# Fitting a nanobody to bacterial NADH pyrophosphatase

This site on bacterial NADH pyrophosphatase is made largely of loops, where backbone groups and polar or charged side chains lie beside methionine and proline. A binder must cover this mixed surface while compensating the polar groups for the water it displaces.

Target sequence: MEKFKIIPAVYLTVIKDNKILLSLRSNTGYCDGMYSFIAGHVESNESVTCAMSREAKEEAAIQIDPKNLKVLLTMHRKTPNSDWVDFFLKADSIKGVFKNMEPKKCKELKFFDLNNLPQNIVPNVLRAIECIQKEISFVEFGW

Starting nanobody, 112 residues: EVQLVESGGGLVQAGGSLRLSCVASGIKANLYFMAWYRQPPGNERDWVATIGKEKASYADSVKGRFTVSRDNAKNTLYLQMNSLEPEDTATYYCWDNHLEIWGQGTLVTVSS

Modelled complex:
């Protein structure tokens, strides 16, 4: 009998000057046409911070040393077909300039004012922003 | 259990119009965070449009030509397709982002 499995995912939280970086999803097969963070799955034999660093390079051409990543929020998320553990991380130091490196899967990569977020934001990401602003470090979502 | 059933596909000449419907059978509280996708013959499934709570978003290839809308009383999502081009030929699928379910698809063929 196989053990129950949860999908680990990583999300990069980039806040500067009261603005937050969002990525408009396109052609990913999930929540397309909605804003999310730079994000991806943790792969086999890969730590959370290494996964976040890899996704940041692949999606936005930025370099983050995994040692400079901190988890701001852990989300235990229920969806109809899967259970997730989402790690929302921030980086103390980032090298490079954000570029949209996956234009088929990301229609735009843009900073939004935290007081004027887009209305079509992925619901777990919106909840995460609220938790992070309130310094809540753990939340259950979709239960 | 909710099921999504698409209809309204067919053969149309280039420059023509079609309206696709996606009926959500079963009990569904709302029709937002739903999307249309299309799969051209021999190709991968591409995102077309997503309806949010107050506005919709569109792939660049259909923007200005396609309009997604909903009728909550009928549990129906619509895709109005205008100025159709042969490149729009595909099987069109309805997708619910919250429930993570696909419809069965409806074929649209645009002839030159």
């Amino acid at each position: 009998m196989e053990k129950f499995k949860i999908i680990p995912a990583v999300y990069l939280t980039v806040i500067k000057d009261n603005k937050i970086l969002l990525s408009l999803r396109s052609n990913t097969g999930y929540c397309d046409g909605m804003y999310s963070f730079i994000a991806g799955h943790v792969e086999s034999n890969e730590s959370v911070t290494c996964a976040m660093s890899r996704e940041a390079k692949e999606e936005a051409a930025i370099q983050i040393d995994p040692k400079n990543l901190k988890v701001l929020l852990t989300m235990h998320r229920k969806t109809p077909n899967s259970d997730w553990v989402d790690f929302f991380l921030k980086a103390d130091s980032i090298k490079g300039v954000f570029k949209n490196m996956e234009p088929k899967k990301c229609k735009e990569l843009k900073f939004f004012d935290l007081n004027n977020l887009p209305q079509n934001i992925v619901p777990n990401v919106l909840r995460a922003i609220e938790c992070i602003q309130k310094e809540i470090s753990f939340v259950e979502f979709g239960w | 259990e909710v099921q999504l059933v698409e209809s309204g596909g067919g053969l149309v000449q280039a420059g023509g119009s079609l309206r696709l419907s996606c009926v959500a059978s079963g009990i569904k509280a709302n029709l937002y965070f739903m999307a249309w996708y299309r799969q051209p013959p021999g190709n991968e499934r591409d995102w077309v449009a997503t309806i949010g709570k107050e506005k919709a978003s569109y792939a660049d290839s259909v923007k200005g030509r396609f309009t997604v809308s909903r009728d909550n009383a009928k549990n129906t999502l619509y895709l109005q397709m205008n100025s159709l081009e042969p490149e729009d030929t595909a099987t069109y699928y309805c997708w619910d982002n919250h429930l993570e379910i696909w419809g069965q698809g409806t074929l649209v063929t645009v002839s030159s």

Every structure here, and every gain, loss or lack of effect, is computed rather than measured. Residues are numbered sequentially along each chain, not by an antibody scheme. All replacements are in the binder, whose variable loops are CDR1, CDR2 and CDR3, and each round begins from the running best.

## Round 1: p.His98Leu and p.Leu99Tyr

In CDR3, His98 grazes target Pro80, and Leu99 grazes target Pro80 and Asn81. Together, the replacements are predicted to render the binder less potent at binding, and both are dropped.

Leu98 reaches target Pro123, but binder Glu100 loses a hydrogen bond to target Asn81. Neither replacement can be blamed individually from this result.

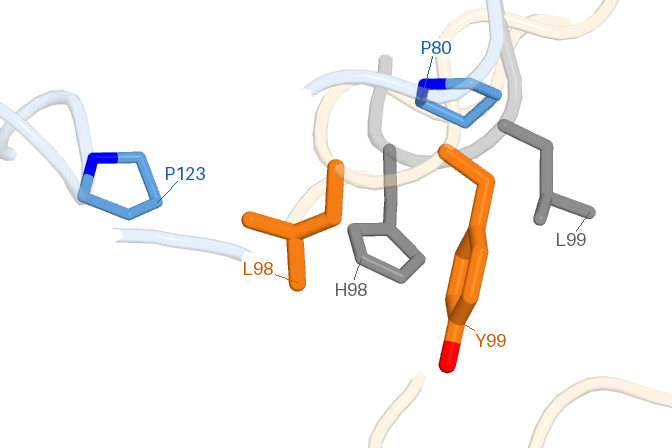
Close-up of p.His98Leu and p.Leu99Tyr, with old side chains gray, new ones orange, and target Pro80 and Pro123 blue. Dashes in these pictures mark polar contacts in a single prediction; the description keeps to bonds found in a majority of the models.

## Round 2: p.Asn97Ile and p.Glu100Leu

CDR3 Asn97 rests against target Cys31 and hydrogen-bonds to its backbone. Binder Glu100 contacts target Tyr30 and Pro80 and hydrogen-bonds to Asn81. The model reports severely impaired binding for this pair, so the starting design stays.

No reliable bound arrangement emerges. Removing hydrogen-bonding side chains is a plausible cause, but their effects cannot be separated.

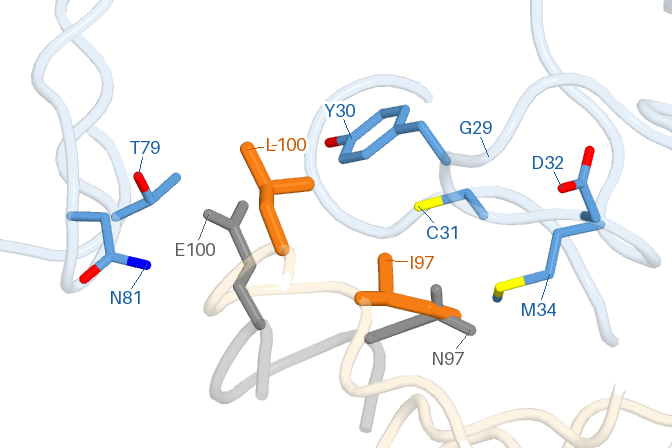
Replacements p.Asn97Ile and p.Glu100Leu with target Tyr30, Cys31 and Asn81.

## Round 3: p.Thr50Asp

Thr50 in CDR2 hydrogen-bonds to the backbone of target Asp32. The aspartate variant is expected to bind far less avidly than the running best and is set aside.

Its placement on the target is uncertain. Aspartate lacks threonine's hydroxyl donor and would bring negative charge near an acidic residue, either of which could hurt.

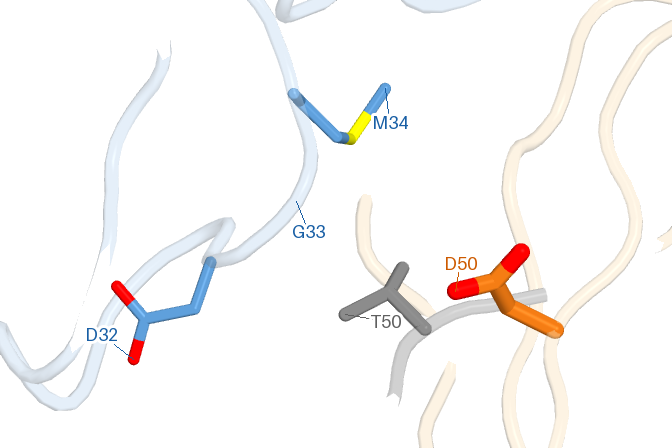
Replacement p.Thr50Asp with target Asp32, Gly33 and Met34.

## Round 4: p.Phe33Tyr

Phe33 in CDR1 lies against target Met34. Adding a hydroxyl to its ring seems to hurt predicted binding, so phenylalanine stays.

Tyr33 keeps that contact, reaches target Asn120 and hydrogen-bonds to the backbone of target Gln119, as binder Glu54 also gains a bond to that residue. However, binder Glu100 loses one to target Asn81. New polar contacts may not repay the cost of shedding water and disturbing existing ones.

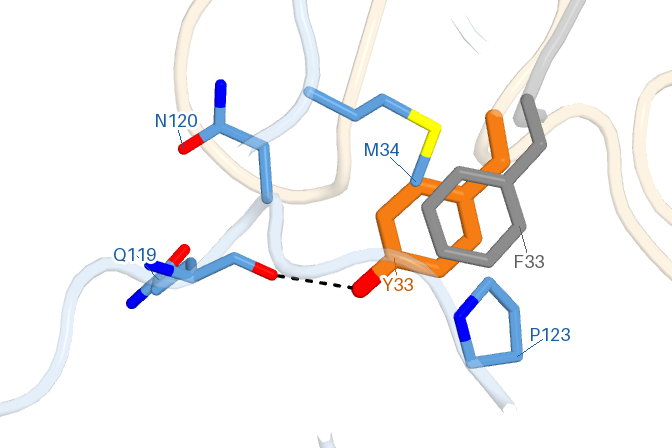
Replacement p.Phe33Tyr with target Met34, Gln119, Asn120 and Pro123.

## Round 5: p.Ser57Val

Ser57 in CDR2 touches target Gly33 and hydrogen-bonds to its backbone. With valine, predicted binding rises sharply, and this becomes the running best.

Val57 still rests on target Gly33, and binder Phe33 gains contact with target Asn120. The serine's bond disappears, as do hydrogen bonds elsewhere to target Asp32, Lys107 and Gln119. Nonpolar cover may suit the flat surface of a glycine well enough to outweigh them.

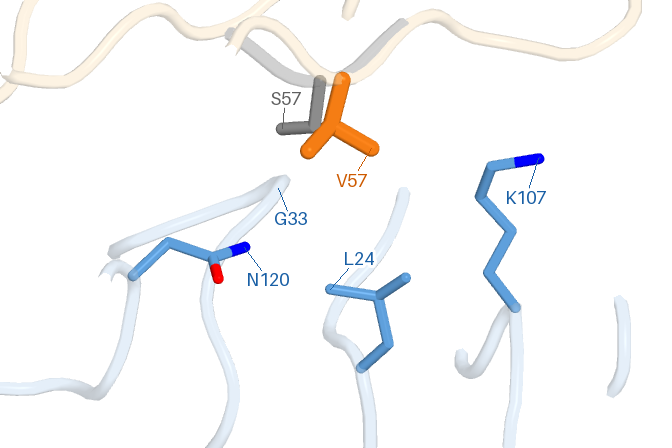
Replacement p.Ser57Val with target Leu24, Gly33, Lys107 and Asn120.

## Round 6: p.Lys55Val

Lys55 in CDR2 has no lasting contact with the target. Valine renders the binder more potent in predicted binding and is carried forward alongside Val57.

Val55 settles against target Asn120. A short, branched side chain probably holds such a contact more readily than a flexible, charged one.

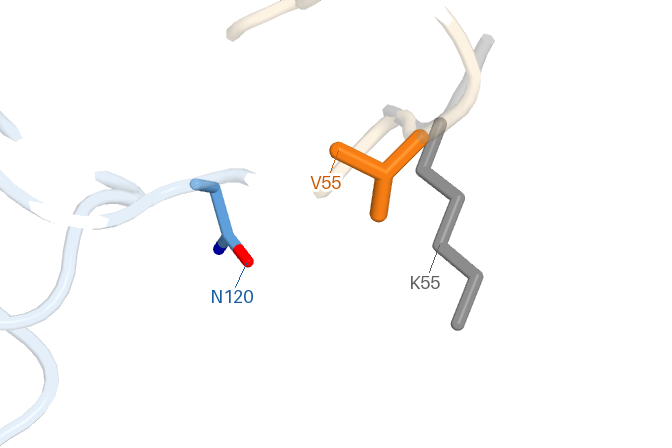
Replacement p.Lys55Val with target Asn120.

## Round 7: p.Leu99Tyr

CDR3 Leu99, now replaced alone, only brushes target Pro80. The model returns essentially unaltered binding, and leucine stays.

Tyr99 is just as peripheral. Binder Asn97 loses its packing with target Cys31, and binder Glu100 a hydrogen bond to target Asn81, so losing that bond is unlikely to explain rounds 1 and 4 by itself.

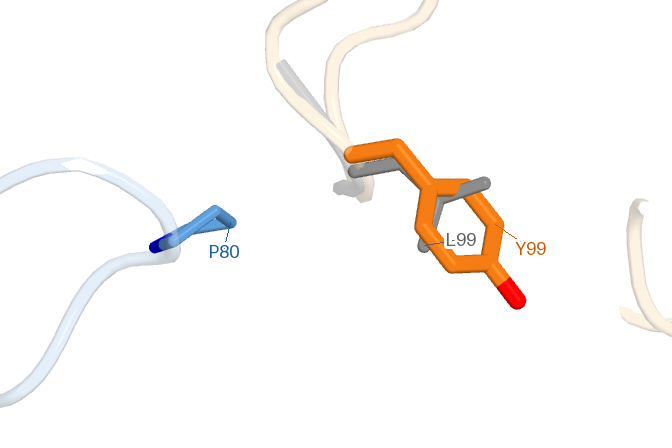
Replacement p.Leu99Tyr with target Pro80.

## Round 8: p.Phe33Ile

Binder Phe33 now contacts target Met34 and Asn120. The isoleucine variant is predicted to bind much less avidly than the running best and is discarded.

Ile33 retains only target Met34, while binder Val55, Asn97 and Glu100 also lose contacts. The broad ring may help seat the neighbouring loops.

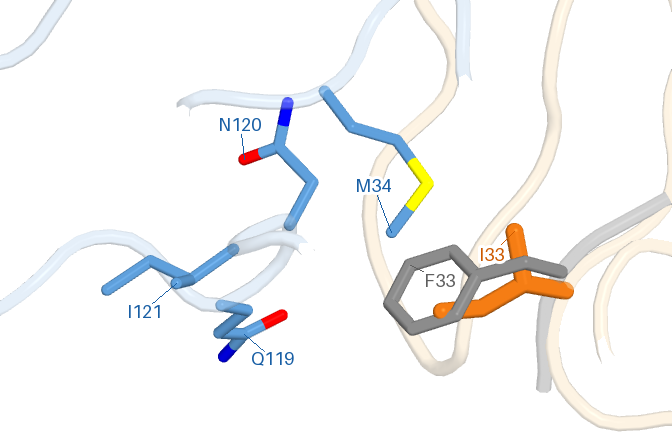
Replacement p.Phe33Ile with target Met34, Gln119, Asn120 and Ile121.

## Round 9: p.Asn97Glu

CDR3 Asn97 touches target Cys31 and bonds to its backbone. In the model, glutamate seems to hurt binding badly, so asparagine remains.

Glu97 preserves those interactions and adds target Met34, so the contacts do not explain the loss. Partly burying a negative charge near target Asp32 is one possibility.

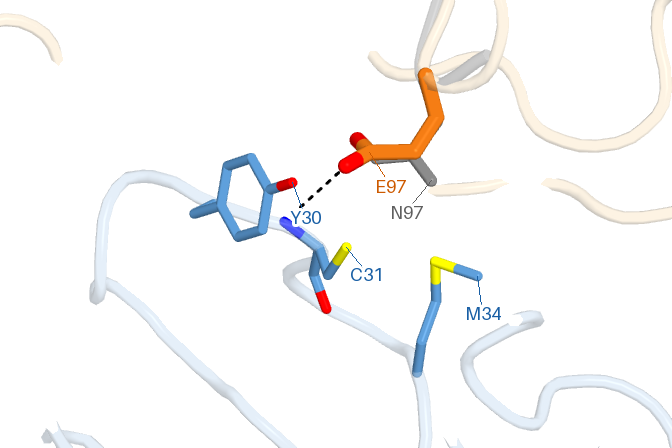
Replacement p.Asn97Glu with target Tyr30, Cys31 and Met34.

## Round 10: p.Glu54Thr

Glu54 in CDR2 makes only glancing contact with target Gln119. Given threonine, computed binding stays about level, and the running best is unchanged.

Thr54 hydrogen-bonds to target Gln119, perhaps merely exchanging a bond to water for one of similar value.

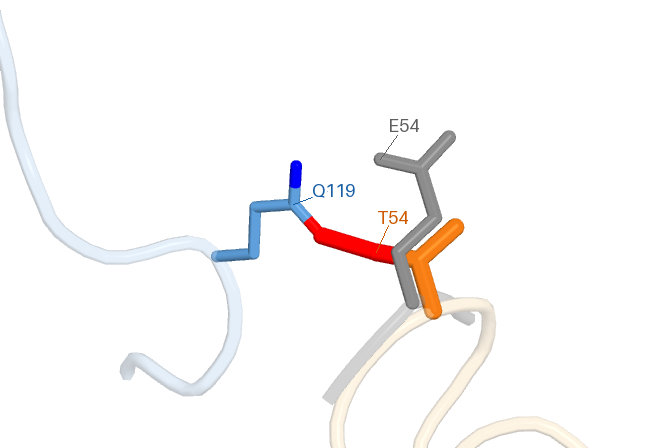
Replacement p.Glu54Thr with target Gln119.

## Round 11: p.Tyr32Ile and p.Gly52Tyr

Neither Tyr32 in CDR1 nor Gly52 in CDR2 consistently touches the target. The pair is predicted to make the binder more potent at binding, and both join the running best.

Tyr52 spans target Met34 and Asn120, while Ile32 remains unengaged. Binder Phe33 trades target Asn120 for Cys31 and Pro123, and some contact with target Lys107 and Asn81 is lost. The new ring plausibly fills empty space, although neither replacement is tested alone.

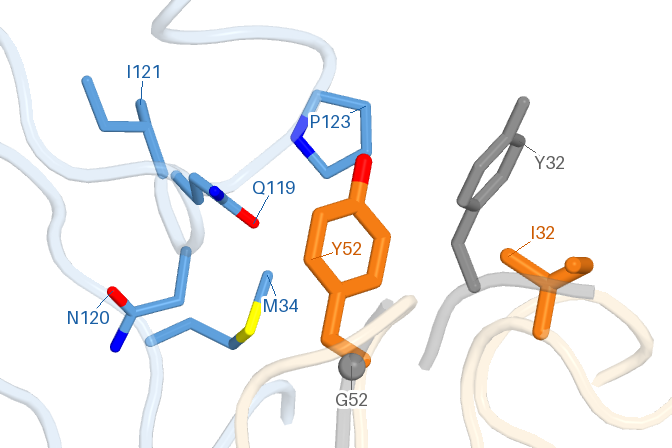
Replacements p.Tyr32Ile and p.Gly52Tyr with target Met34, Asn120 and Pro123.

## Round 12: p.Tyr52His

Binder Tyr52 covers target Met34 and Asn120. For histidine, the model gives greatly impaired binding, and tyrosine is retained.

His52 keeps only target Met34, and binder Val55 also loses target Asn120. The smaller, more polar ring seems unable to bridge this patch.

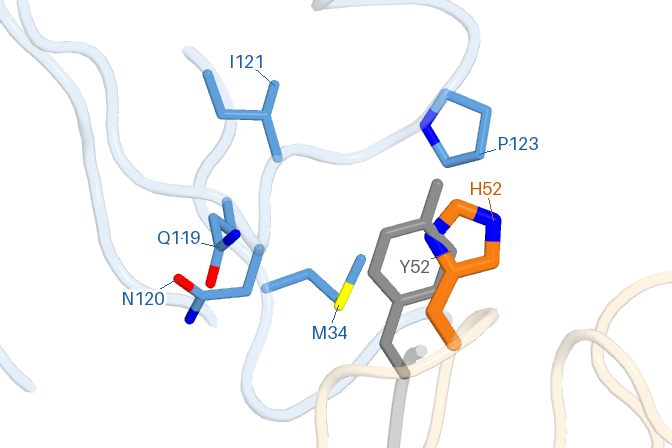
Replacement p.Tyr52His with target Met34, Gln119 and Asn120.

## Round 13: p.Phe33Ile

Isoleucine is tried again, now that binder Phe33 meets target Cys31, Met34 and Pro123. This variant is expected to bind less avidly than the running best and is not kept.

Ile33 holds target Met34 and Pro123 but misses Cys31. The penalty is milder than in round 8, possibly because binder Tyr52 now shares the packing.

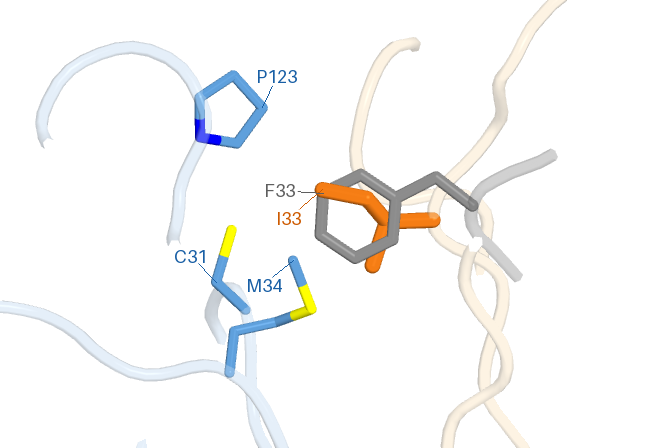
Replacement p.Phe33Ile with target Cys31, Met34 and Pro123.

## Round 14: p.Phe33Val

Valine is a still smaller substitute for the binder's ring against target Cys31, Met34 and Pro123. It appears to damage modelled binding severely, and Phe33 stays.

Val33 reaches only target Met34, and binder Glu100 loses its interactions with target Pro80 and Asn81. Together with round 13, this suggests that the cost grows as the side chain shrinks.

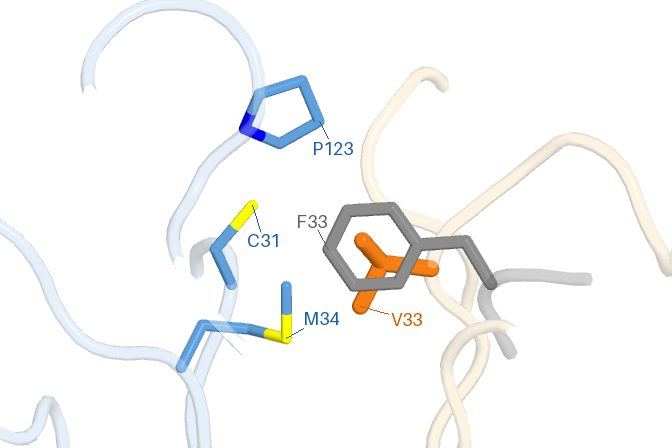
Replacement p.Phe33Val with target Cys31, Met34 and Pro123.

## Round 15: p.Tyr52Asn and p.Leu99Asn

Binder Tyr52 lies across target Met34 and Asn120, while binder Leu99 skims target Pro80. With both replaced, predicted binding drops steeply, and the running best stands.

Asn99 remains marginal. Asn52 touches only target Met34, and binder Val55 loses target Asn120, although binder Val57 picks it up. The resemblance to round 12 points toward the missing tyrosine, without excluding an effect at position 99.

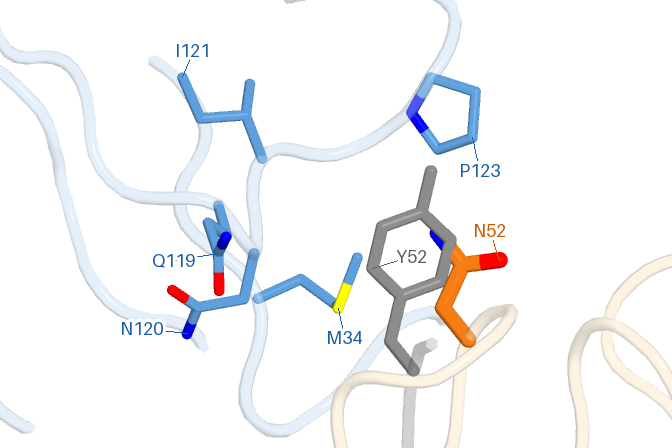
Replacement p.Tyr52Asn with target Met34, Gln119 and Asn120.

## The resulting design: p.Tyr32Ile, p.Gly52Tyr, p.Lys55Val and p.Ser57Val

The best design overall comes from round 11 and is predicted to bind far better than the start, with a confidently modelled interface.

Final sequence: EVQLVESGGGLVQAGGSLRLSCVASGIKANLIFMAWYRQPPGNERDWVATIYKEVAVYADSVKGRFTVSRDNAKNTLYLQMNSLEPEDTATYYCWDNHLEIWGQGTLVTVSS

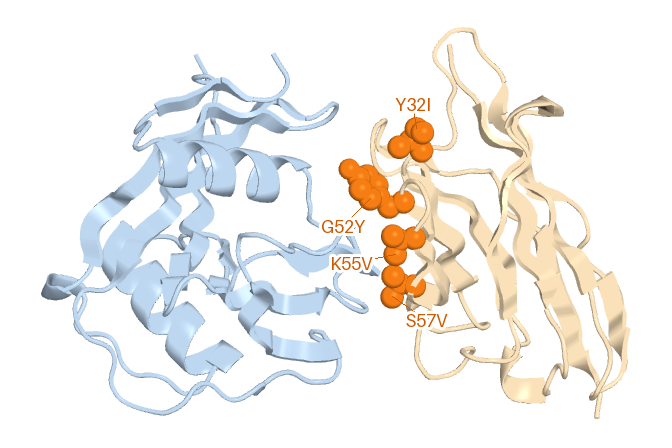
The whole complex, with the target pale blue, the binder pale orange and side chains that differ from the start as orange spheres.

## What this target wants from a binder

The predictions favor aromatic cover around target Met34: phenylalanine at binder position 33, extending to target Cys31 and Pro123, and tyrosine at binder position 52, extending to target Asn120. They also favor compact nonpolar side chains in CDR2, with Val57 over target Gly33 and Val55 against target Gln119 and Asn120. The contribution of binder Ile32 is unresolved.

Polar contacts surround this packing. Binder Thr50 and Asn97 offer neutral hydrogen-bonding groups to the backbone of target Asp32 and Cys31, and binder Glu100 engages target Pro80 and Asn81. In the framework, Tyr37 hydrogen-bonds to target Asp32, Trp47 lies against target residues including Ser26 and Asn27, and Asp60 forms a salt bridge with target Lys107, though these framework positions go untested.

The single replacements tried at binder positions 54 and 99 make little predicted difference. The predictions argue against acidic side chains at binder positions 50 and 97, smaller ones at 33 and 52, and an added hydroxyl at 33. At this site, they favor well-fitted packing over extra hydrogen bonds.